# Notebook: a nanobody against a DUF5659 domain

The target is a DUF5659 domain-containing protein from Paenibacillus, a family whose function is unassigned; the chain used here may be just one domain of it. The binder is a nanobody of 119 residues. Both chains are numbered sequentially from their first residue, so antibody numbering schemes do not apply.

Target sequence: MFSENEFYYCYSMKLFKFLRMDRNISFICSGLHEKSMQKFWQFKRTEDLNKALLDFSQRHYESNKQ

Starting design: QVQLQESGGGLVQAGGSLRLSCAASGITLRYYLVAWYRQTPGKQRERIAIIISGDTTKYVDSVKGRFTISRDDAKNTMYLQMNSLIPEDTAVYYCNLFGYDQYGLSEFWGRGTQVTVSS

Folding the sequences together gives this model.
Amino acid sequence: MFSENEFYYCYSMKLFKFLRMDRNISFICSGLHEKSMQKFWQFKRTEDLNKALLDFSQRHYESNKQ
Amino acid sequence: QVQLQESGGGLVQAGGSLRLSCAASGITLRYYLVAWYRQTPGKQRERIAIIISGDTTKYVDSVKGRFTISRDDAKNTMYLQMNSLIPEDTAVYYCNLFGYDQYGLSEFWGRGTQVTVSS
Repeated sequence: MFSENEFYYCYSMKLFKFLRMDRNISFICSGLHEKSMQKFWQFKRTEDLNKALLDFSQRHYESNKQ
Repeated sequence: QVQLQESGGGLVQAGGSLRLSCAASGITLRYYLVAWYRQTPGKQRERIAIIISGDTTKYVDSVKGRFTISRDDAKNTMYLQMNSLIPEDTAVYYCNLFGYDQYGLSEFWGRGTQVTVSS
């Protein structure tokens, strides 16, 4: 419960730009997923991150419904 | 494995009350937008209540003032308190989670619970 939920791995460029540029949340490191070769950014799970993820989810929820 | 289990449905007389529960396992509710939907035969599933970012709740007009959505993050469970029930509330009720998780944007549904309001 605790250890595997201490980090969030972002694979979406749009989400990364929102987290970094809109919400000024810094990542720990970035890399390429060994199997898929997709770029990812590693974030620590903080309350600020959780709120930003919920805000972004709401944005997409409203877009998907309409 | 993510599982959403609704409970608390059943038969109730008009004017009565029910409290629906949706217990989550394999997923942490507080990371998601949480909602209740309902569906009657032959109609599309309708979102009736949602908790959005900032713990703001929203309801469709037909249930506003009678239904209350809530969640208990410690129990990883969300609820729908339904008061002043009328026969038109008869439906299958579903809990729904929507949000970003470790695999991207995800949506999960419960199996549904029947609510039947008799006159």

All structures and binding effects below are computed; nothing has been measured.

## The site

The binder faces a mostly helical surface of the target. Target residues E47, N50, K51, L54, D55, S57, Q58 and Y61 supply much of it, with the strand residues Y8 to C10 and the loop residues F2 to E4 nearby. It mixes acidic, polar and aromatic groups.

In the starting design, CDR1 places R30 in a salt bridge with target E47, and L33 against target S57, Q58 and Y61. In CDR2, I50 meets target Y61, I52 meets target Q58, and S53 hydrogen-bonds to target D55. In CDR3, F98 and Y100 cover target residues around F56 to Y61. The framework residues Y37 and R47 also reach target Y61.

Each candidate is built on the current lead, and replaces it only if its predicted binding is improved.

## F98Y

F98 sits in CDR3, against target H60 and Y61. This mutation keeps the aromatic ring and adds a hydroxyl.

Predicted binding is essentially unchanged, so the starting design remains the current lead. Y98 still rests on target Y61, now also meets target K65, and hydrogen-bonds to target H60. The added polar contact is probably worth little in this setting.

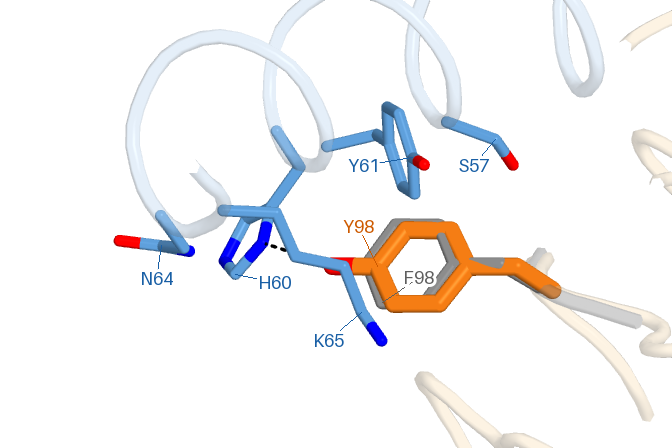
F98Y near target H60, Y61 and K65, with the old side chain gray, the new one orange and the target's residues blue. Dashes in these pictures mark polar contacts in a single prediction; the text follows the consensus of the predictions, so the two can differ.

## Y32F

Y32, in CDR1, makes only a marginal contact with target L54. The mutation removes its hydroxyl and keeps the ring.

Again predicted binding is unchanged, and the lead stays. F32 grazes target L54 just as Y32 does, which suggests that the hydroxyl contributes little here.

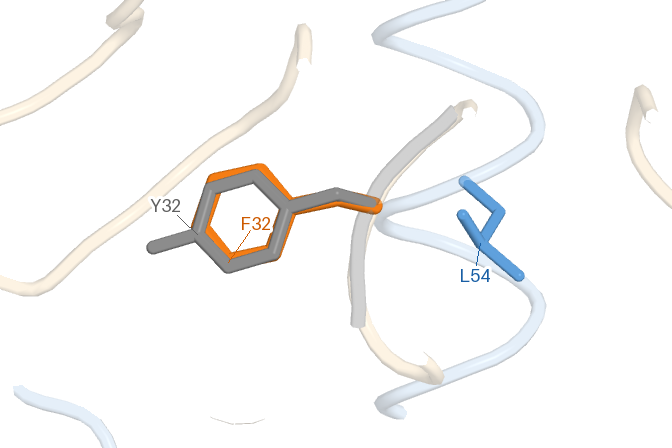
Y32F beside target L54.

## T28Y, Y32F, F98Y and G99R

This candidate combines the two previous mutations with two others. In the lead, T28 of CDR1 has no steady contact with the target, and G99 of CDR3 only brushes target S57.

Predicted binding is improved, and all four mutations carry forward into the new current lead. Y28 now rests on target E4, Y98 hydrogen-bonds to target H60, and R99 lies at the margin of target Y8 and S57. The unmutated Q102 gains side-chain hydrogen bonds to target Y8 and to the backbone of target Y9 and Y11, while Y100 gives up its contacts with target L15 and S57. The new polar contacts may explain the gain, but the four changes came together and none can be credited alone.

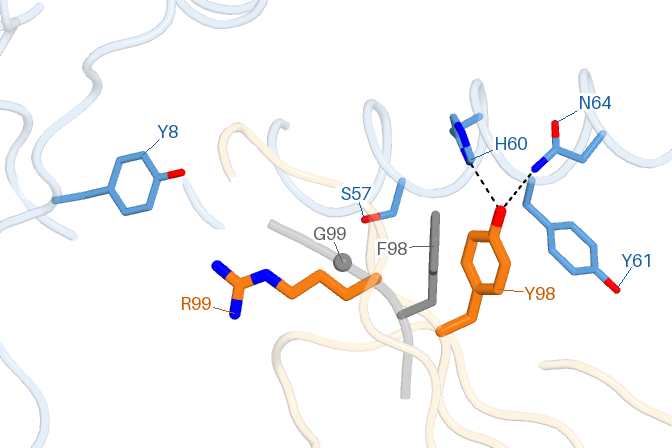
F98Y and G99R near target Y8, S57, H60 and Y61.

## I52N

I52, in CDR2, lies against target Q58. Asparagine is smaller in reach and polar.

Predicted binding is reduced, and the lead is kept. N52 does hydrogen-bond to target Q58, and binder K58 gains a salt bridge with target E62. Neighboring S53, however, loses its hydrogen bonds to target D55 and Q58. The likely reading is that one new polar contact does not repay the lost hydrophobic side chain and the disturbed neighbor.

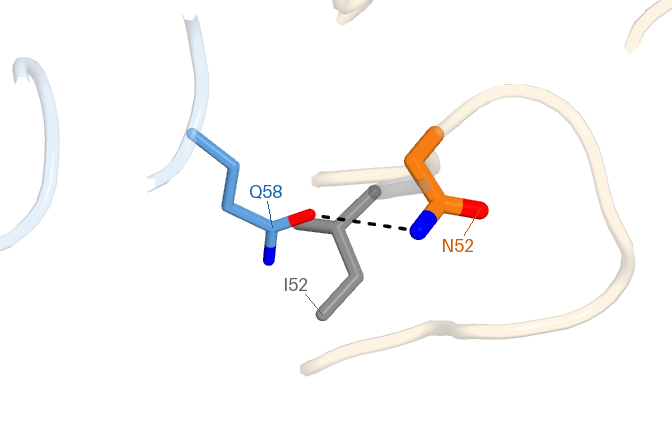
I52N beside target Q58.

## Y28N, I52N, G54S and Y100I

Four mutations arrive together. In the lead, Y28 rests on target E4, I52 on target Q58, and G54 grazes target K51. Y100 lies against target F56 and H60, with its backbone hydrogen-bonded to target S57.

Predicted binding is sharply reduced, and the lead stands. N28 and N52 keep only slight contacts. I100 still covers target F56 and H60 and retains the backbone hydrogen bond, so the contacts do not show what its lost ring costs. R47 also loses its hydrogen bond to target Y61. I52N alone already lowers the prediction; how the rest of the loss divides is unknown.

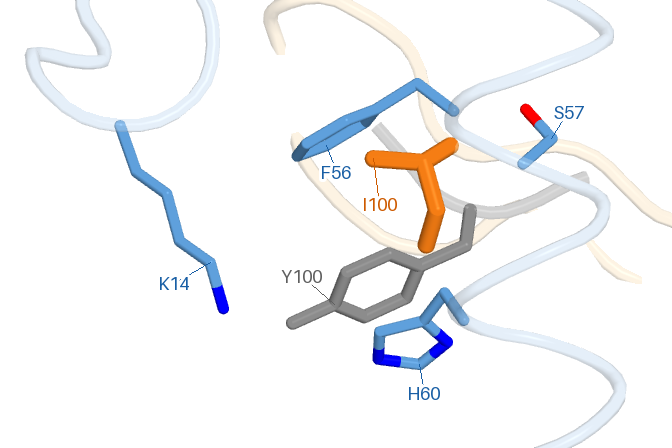
Y100I near target F56, S57 and H60.

## Y98F

This mutation takes position 98 back to the starting residue, now within the current lead. Y98 hydrogen-bonds to target H60 and rests on target Y61.

Predicted binding is reduced, and Y98 stays. F98 still covers target Y61, but the hydrogen bond to target H60 is gone, and L33 loses its contact with target Y61. The hydroxyl appears to matter more here than in the starting design, where F98 and Y98 are predicted to be equivalent.

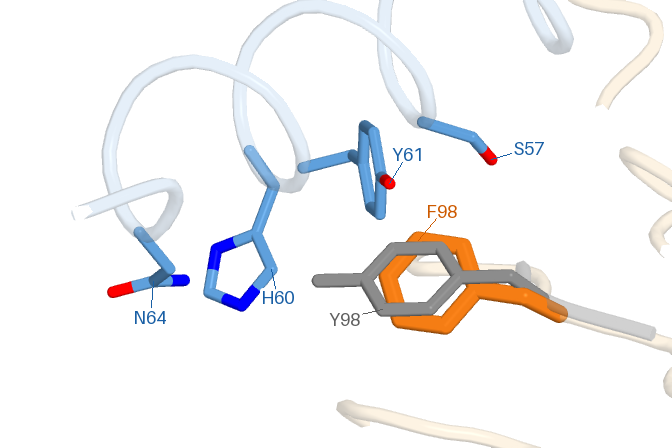
Y98F near target H60 and Y61.

## F32R

F32 makes a marginal contact with target L54. Arginine replaces a neutral ring with a long, positively charged side chain.

Predicted binding is sharply reduced, and the lead keeps F32. R32 forms a salt bridge with target E4, yet it also comes close to target R45, which carries the same charge. Elsewhere, Y98 loses its hydrogen bond to target H60 and Q102 loses its own to target Y8. Like-charge repulsion probably contributes, and the new salt bridge does not make up for the losses.

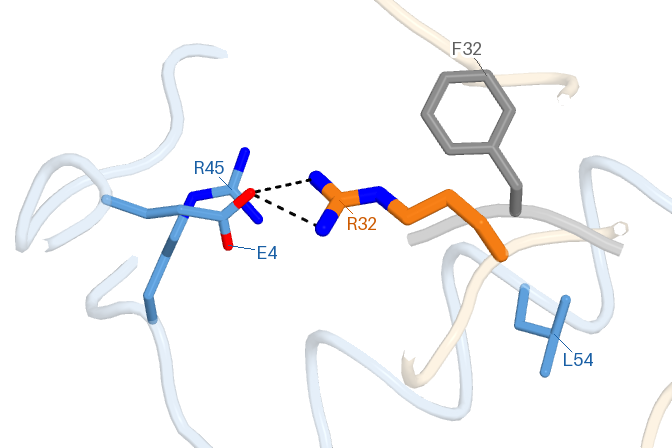
F32R near target E4, R45 and L54.

## Y98L

Position 98 is tested again, this time with a side chain that has neither ring nor hydroxyl. Y98 still holds target H60 and Y61 in the lead.

Predicted binding is sharply reduced, and the lead is retained. L98 touches target Y61 but cannot hydrogen-bond to target H60. L33 and I50 both lose contact with target Y61. Phenylalanine costs less here than leucine, which suggests that the ring and the hydroxyl both help.

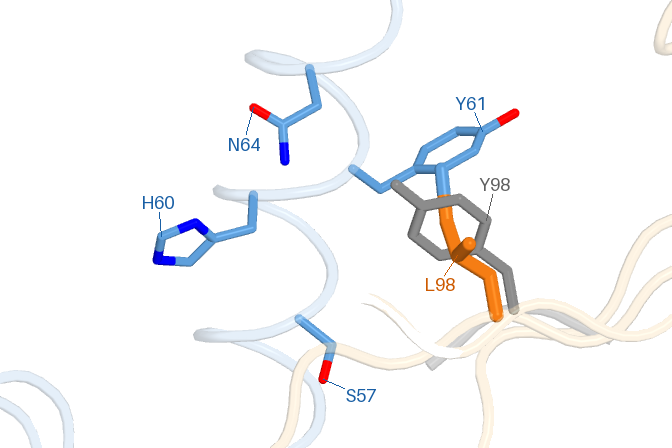
Y98L near target H60 and Y61.

## Y28T, L33V, S53D and D101T

In the lead, Y28 rests on target E4, and L33 on target S57, Q58 and Y61. S53 meets target L54 and D55, hydrogen-bonding to target D55 and, through its backbone, to target Q58. D101 just reaches target Y8 and F56.

Predicted binding is reduced, and none of the four is kept. The whole placement shifts. T28 and T101 have no steady contact, V33 no longer reaches target Y61, and D53 keeps only slight contacts. R47 trades its contacts with target Y61 for a salt bridge with target E62. Placing a negative charge at position 53 beside target D55 is a plausible problem, but this candidate does not isolate it.

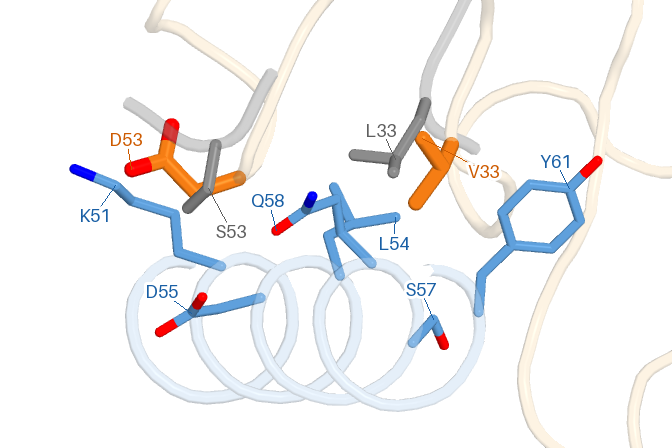
S53D and L33V near target L54, D55, Q58 and Y61.

## Y28T, Y31F, Y98M and Q102E

Y28 rests on target E4, Y31 on target N50, and Y98 on target Y61 with a hydrogen bond to target H60. The side chain of Q102 hydrogen-bonds to target Y8 and to the backbone of target Y9, Y11 and S12.

Predicted binding is sharply reduced, and the lead stays. The model finds no reliable placement for this candidate, so its new contacts cannot be read. Losing the Y98 ring and hydroxyl may well hurt, but the separate effects of the four mutations remain unresolved.

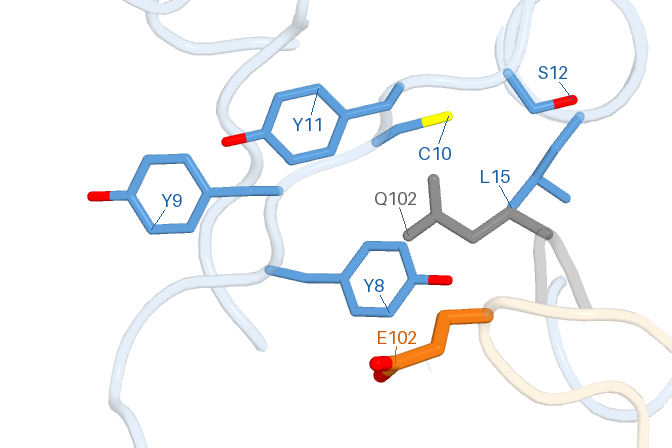
Q102E, laid onto the earlier design's pose, near target Y8, Y9, Y11 and S12.

## R99H

R99 sits at the edge of the interface, barely meeting target Y8 and S57. Histidine is shorter but still polar.

Predicted binding is unchanged, so R99 remains in the lead. H99 gains a hydrogen bond to target S57, and Y28 now touches target S3. These extra contacts bring no predicted benefit, and the contacts do not explain why.

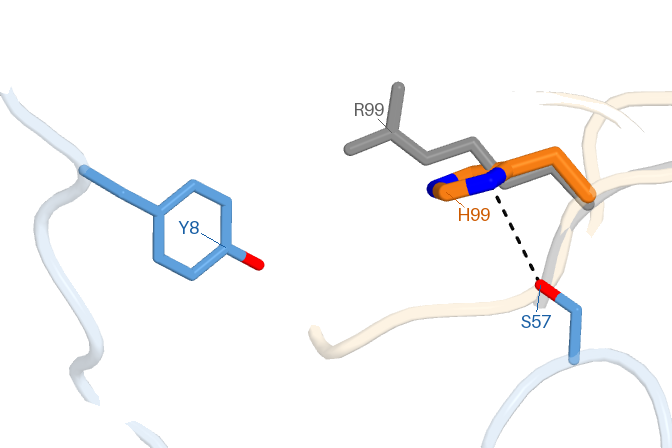
R99H near target Y8 and S57.

## Y100H

Y100 lies against target F56 and H60, and its backbone hydrogen-bonds to target S57. Histidine is a smaller, more polar ring.

Predicted binding is reduced, and Y100 is kept. H100 retains the backbone hydrogen bond and gains one to target H60, but no longer covers target F56. Lost contact with that hydrophobic ring is the likely cost.

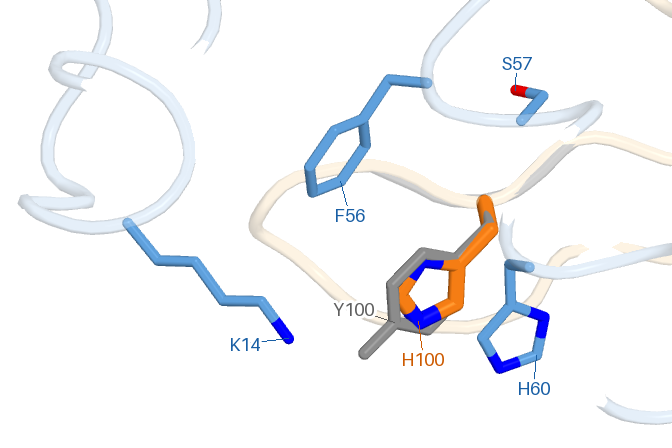
Y100H near target F56, S57 and H60.

## I27L, S53I, Q102V and Y103L

I27 has no steady contact with the target, and Y103 only grazes target Y11. S53 hydrogen-bonds to target D55, and Q102 to target Y8 and nearby backbone.

Predicted binding is sharply reduced, and the lead is unchanged. Here too the model gives no dependable placement. Both S53I and Q102V remove side chains that can hydrogen-bond, a plausible reason for the loss, though the mutations are not separated.

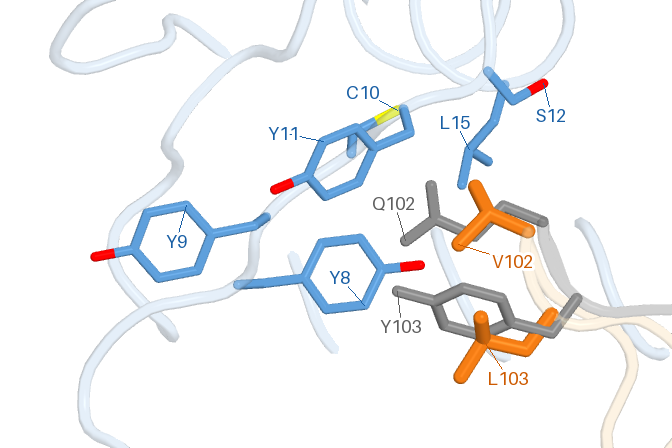
Q102V and Y103L near target Y8, Y9, Y11 and S12.

## I52F

I52 rests on target Q58. Phenylalanine is larger and aromatic, and stays hydrophobic.

Predicted binding is improved, and F52 enters the current lead. It keeps the contact with target Q58 and adds one with target Y61. The larger ring probably covers more of the target surface.

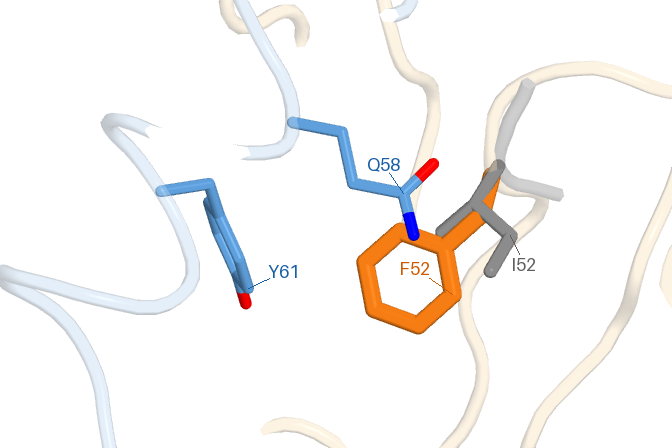
I52F near target Q58 and Y61.

## Y31Q

Y31, in CDR1, lies against target N50. Glutamine swaps the ring for a flexible polar side chain.

Predicted binding is improved, and Q31 joins F52 in the current lead. The contact with target N50 gives way to a hydrogen bond with target E4. A neutral polar group probably suits that acidic residue.

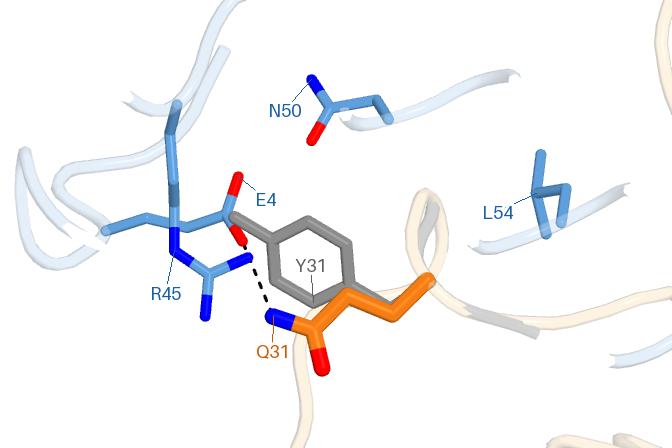
Y31Q near target E4 and N50.

## Y28T

Y28 now rests on target F2, S3 and E4, and its side chain hydrogen-bonds to the backbone of target S3. Threonine is much smaller.

Predicted binding is unchanged, and the lead keeps Y28. T28 touches only target F2, so the wider contacts of tyrosine seem to add little at this edge.

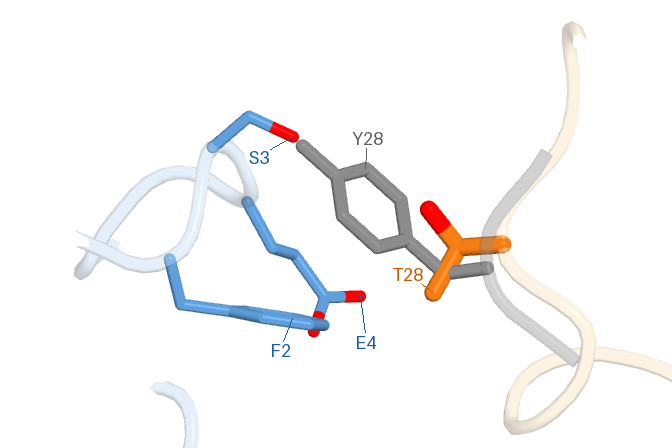
Y28T near target F2, S3 and E4.

## The final design

The overall best is the lead containing T28Y, Y31Q, Y32F, I52F, F98Y and G99R. Its predicted binding is much improved over the starting design, and its modelled interface is confident.

Final design: QVQLQESGGGLVQAGGSLRLSCAASGIYLRQFLVAWYRQTPGKQRERIAIIFSGDTTKYVDSVKGRFTISRDDAKNTMYLQMNSLIPEDTAVYYCNLYRYDQYGLSEFWGRGTQVTVSS

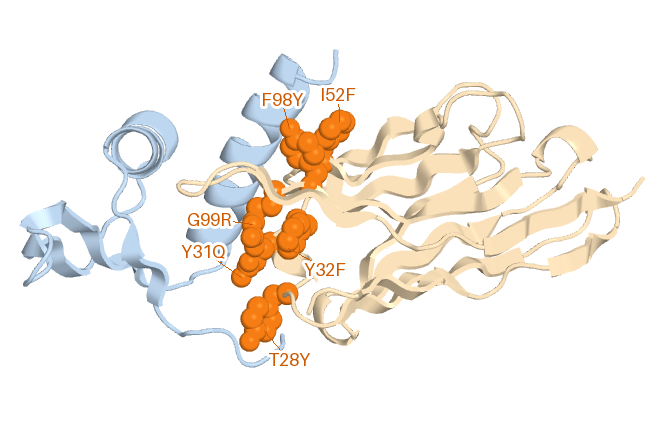
The whole final complex, with the target pale blue, the binder pale orange and the side chains that differ from the start as orange spheres.

## What this target wants from a binder

The predictions favor a broad hydrophobic and aromatic contact around target Y61, bordered by specific polar contacts. Position 52 wants a large hydrophobic side chain: phenylalanine is favored over isoleucine, and asparagine is disfavored. Position 98 favors tyrosine in the later lead, for its ring and its hydrogen bond to target H60; phenylalanine is weaker there, and leucine weaker still. Position 100 favors tyrosine over histidine, while isoleucine was tried only in a group.

At the acidic edge, glutamine at 31 is favored, with a hydrogen bond to target E4, and R30 forms salt bridges with target E4 and E47. Position 32 accepts tyrosine or phenylalanine but not arginine, which comes close to target R45. Positions 28 and 99 look tolerant: threonine replaces Y28, and histidine R99, without predicted loss.

L33, S53 and Q102 make many of the modelled contacts and are sensible to keep, but their replacements were tested only alongside other mutations, so the evidence is weaker. The main things to avoid are shrinking the side chains at 52 and 98, and adding charge without checking its neighbors. A new hydrogen bond or salt bridge is no guarantee either: I52N, F32R and Y100H each gain one and are still predicted to bind less well.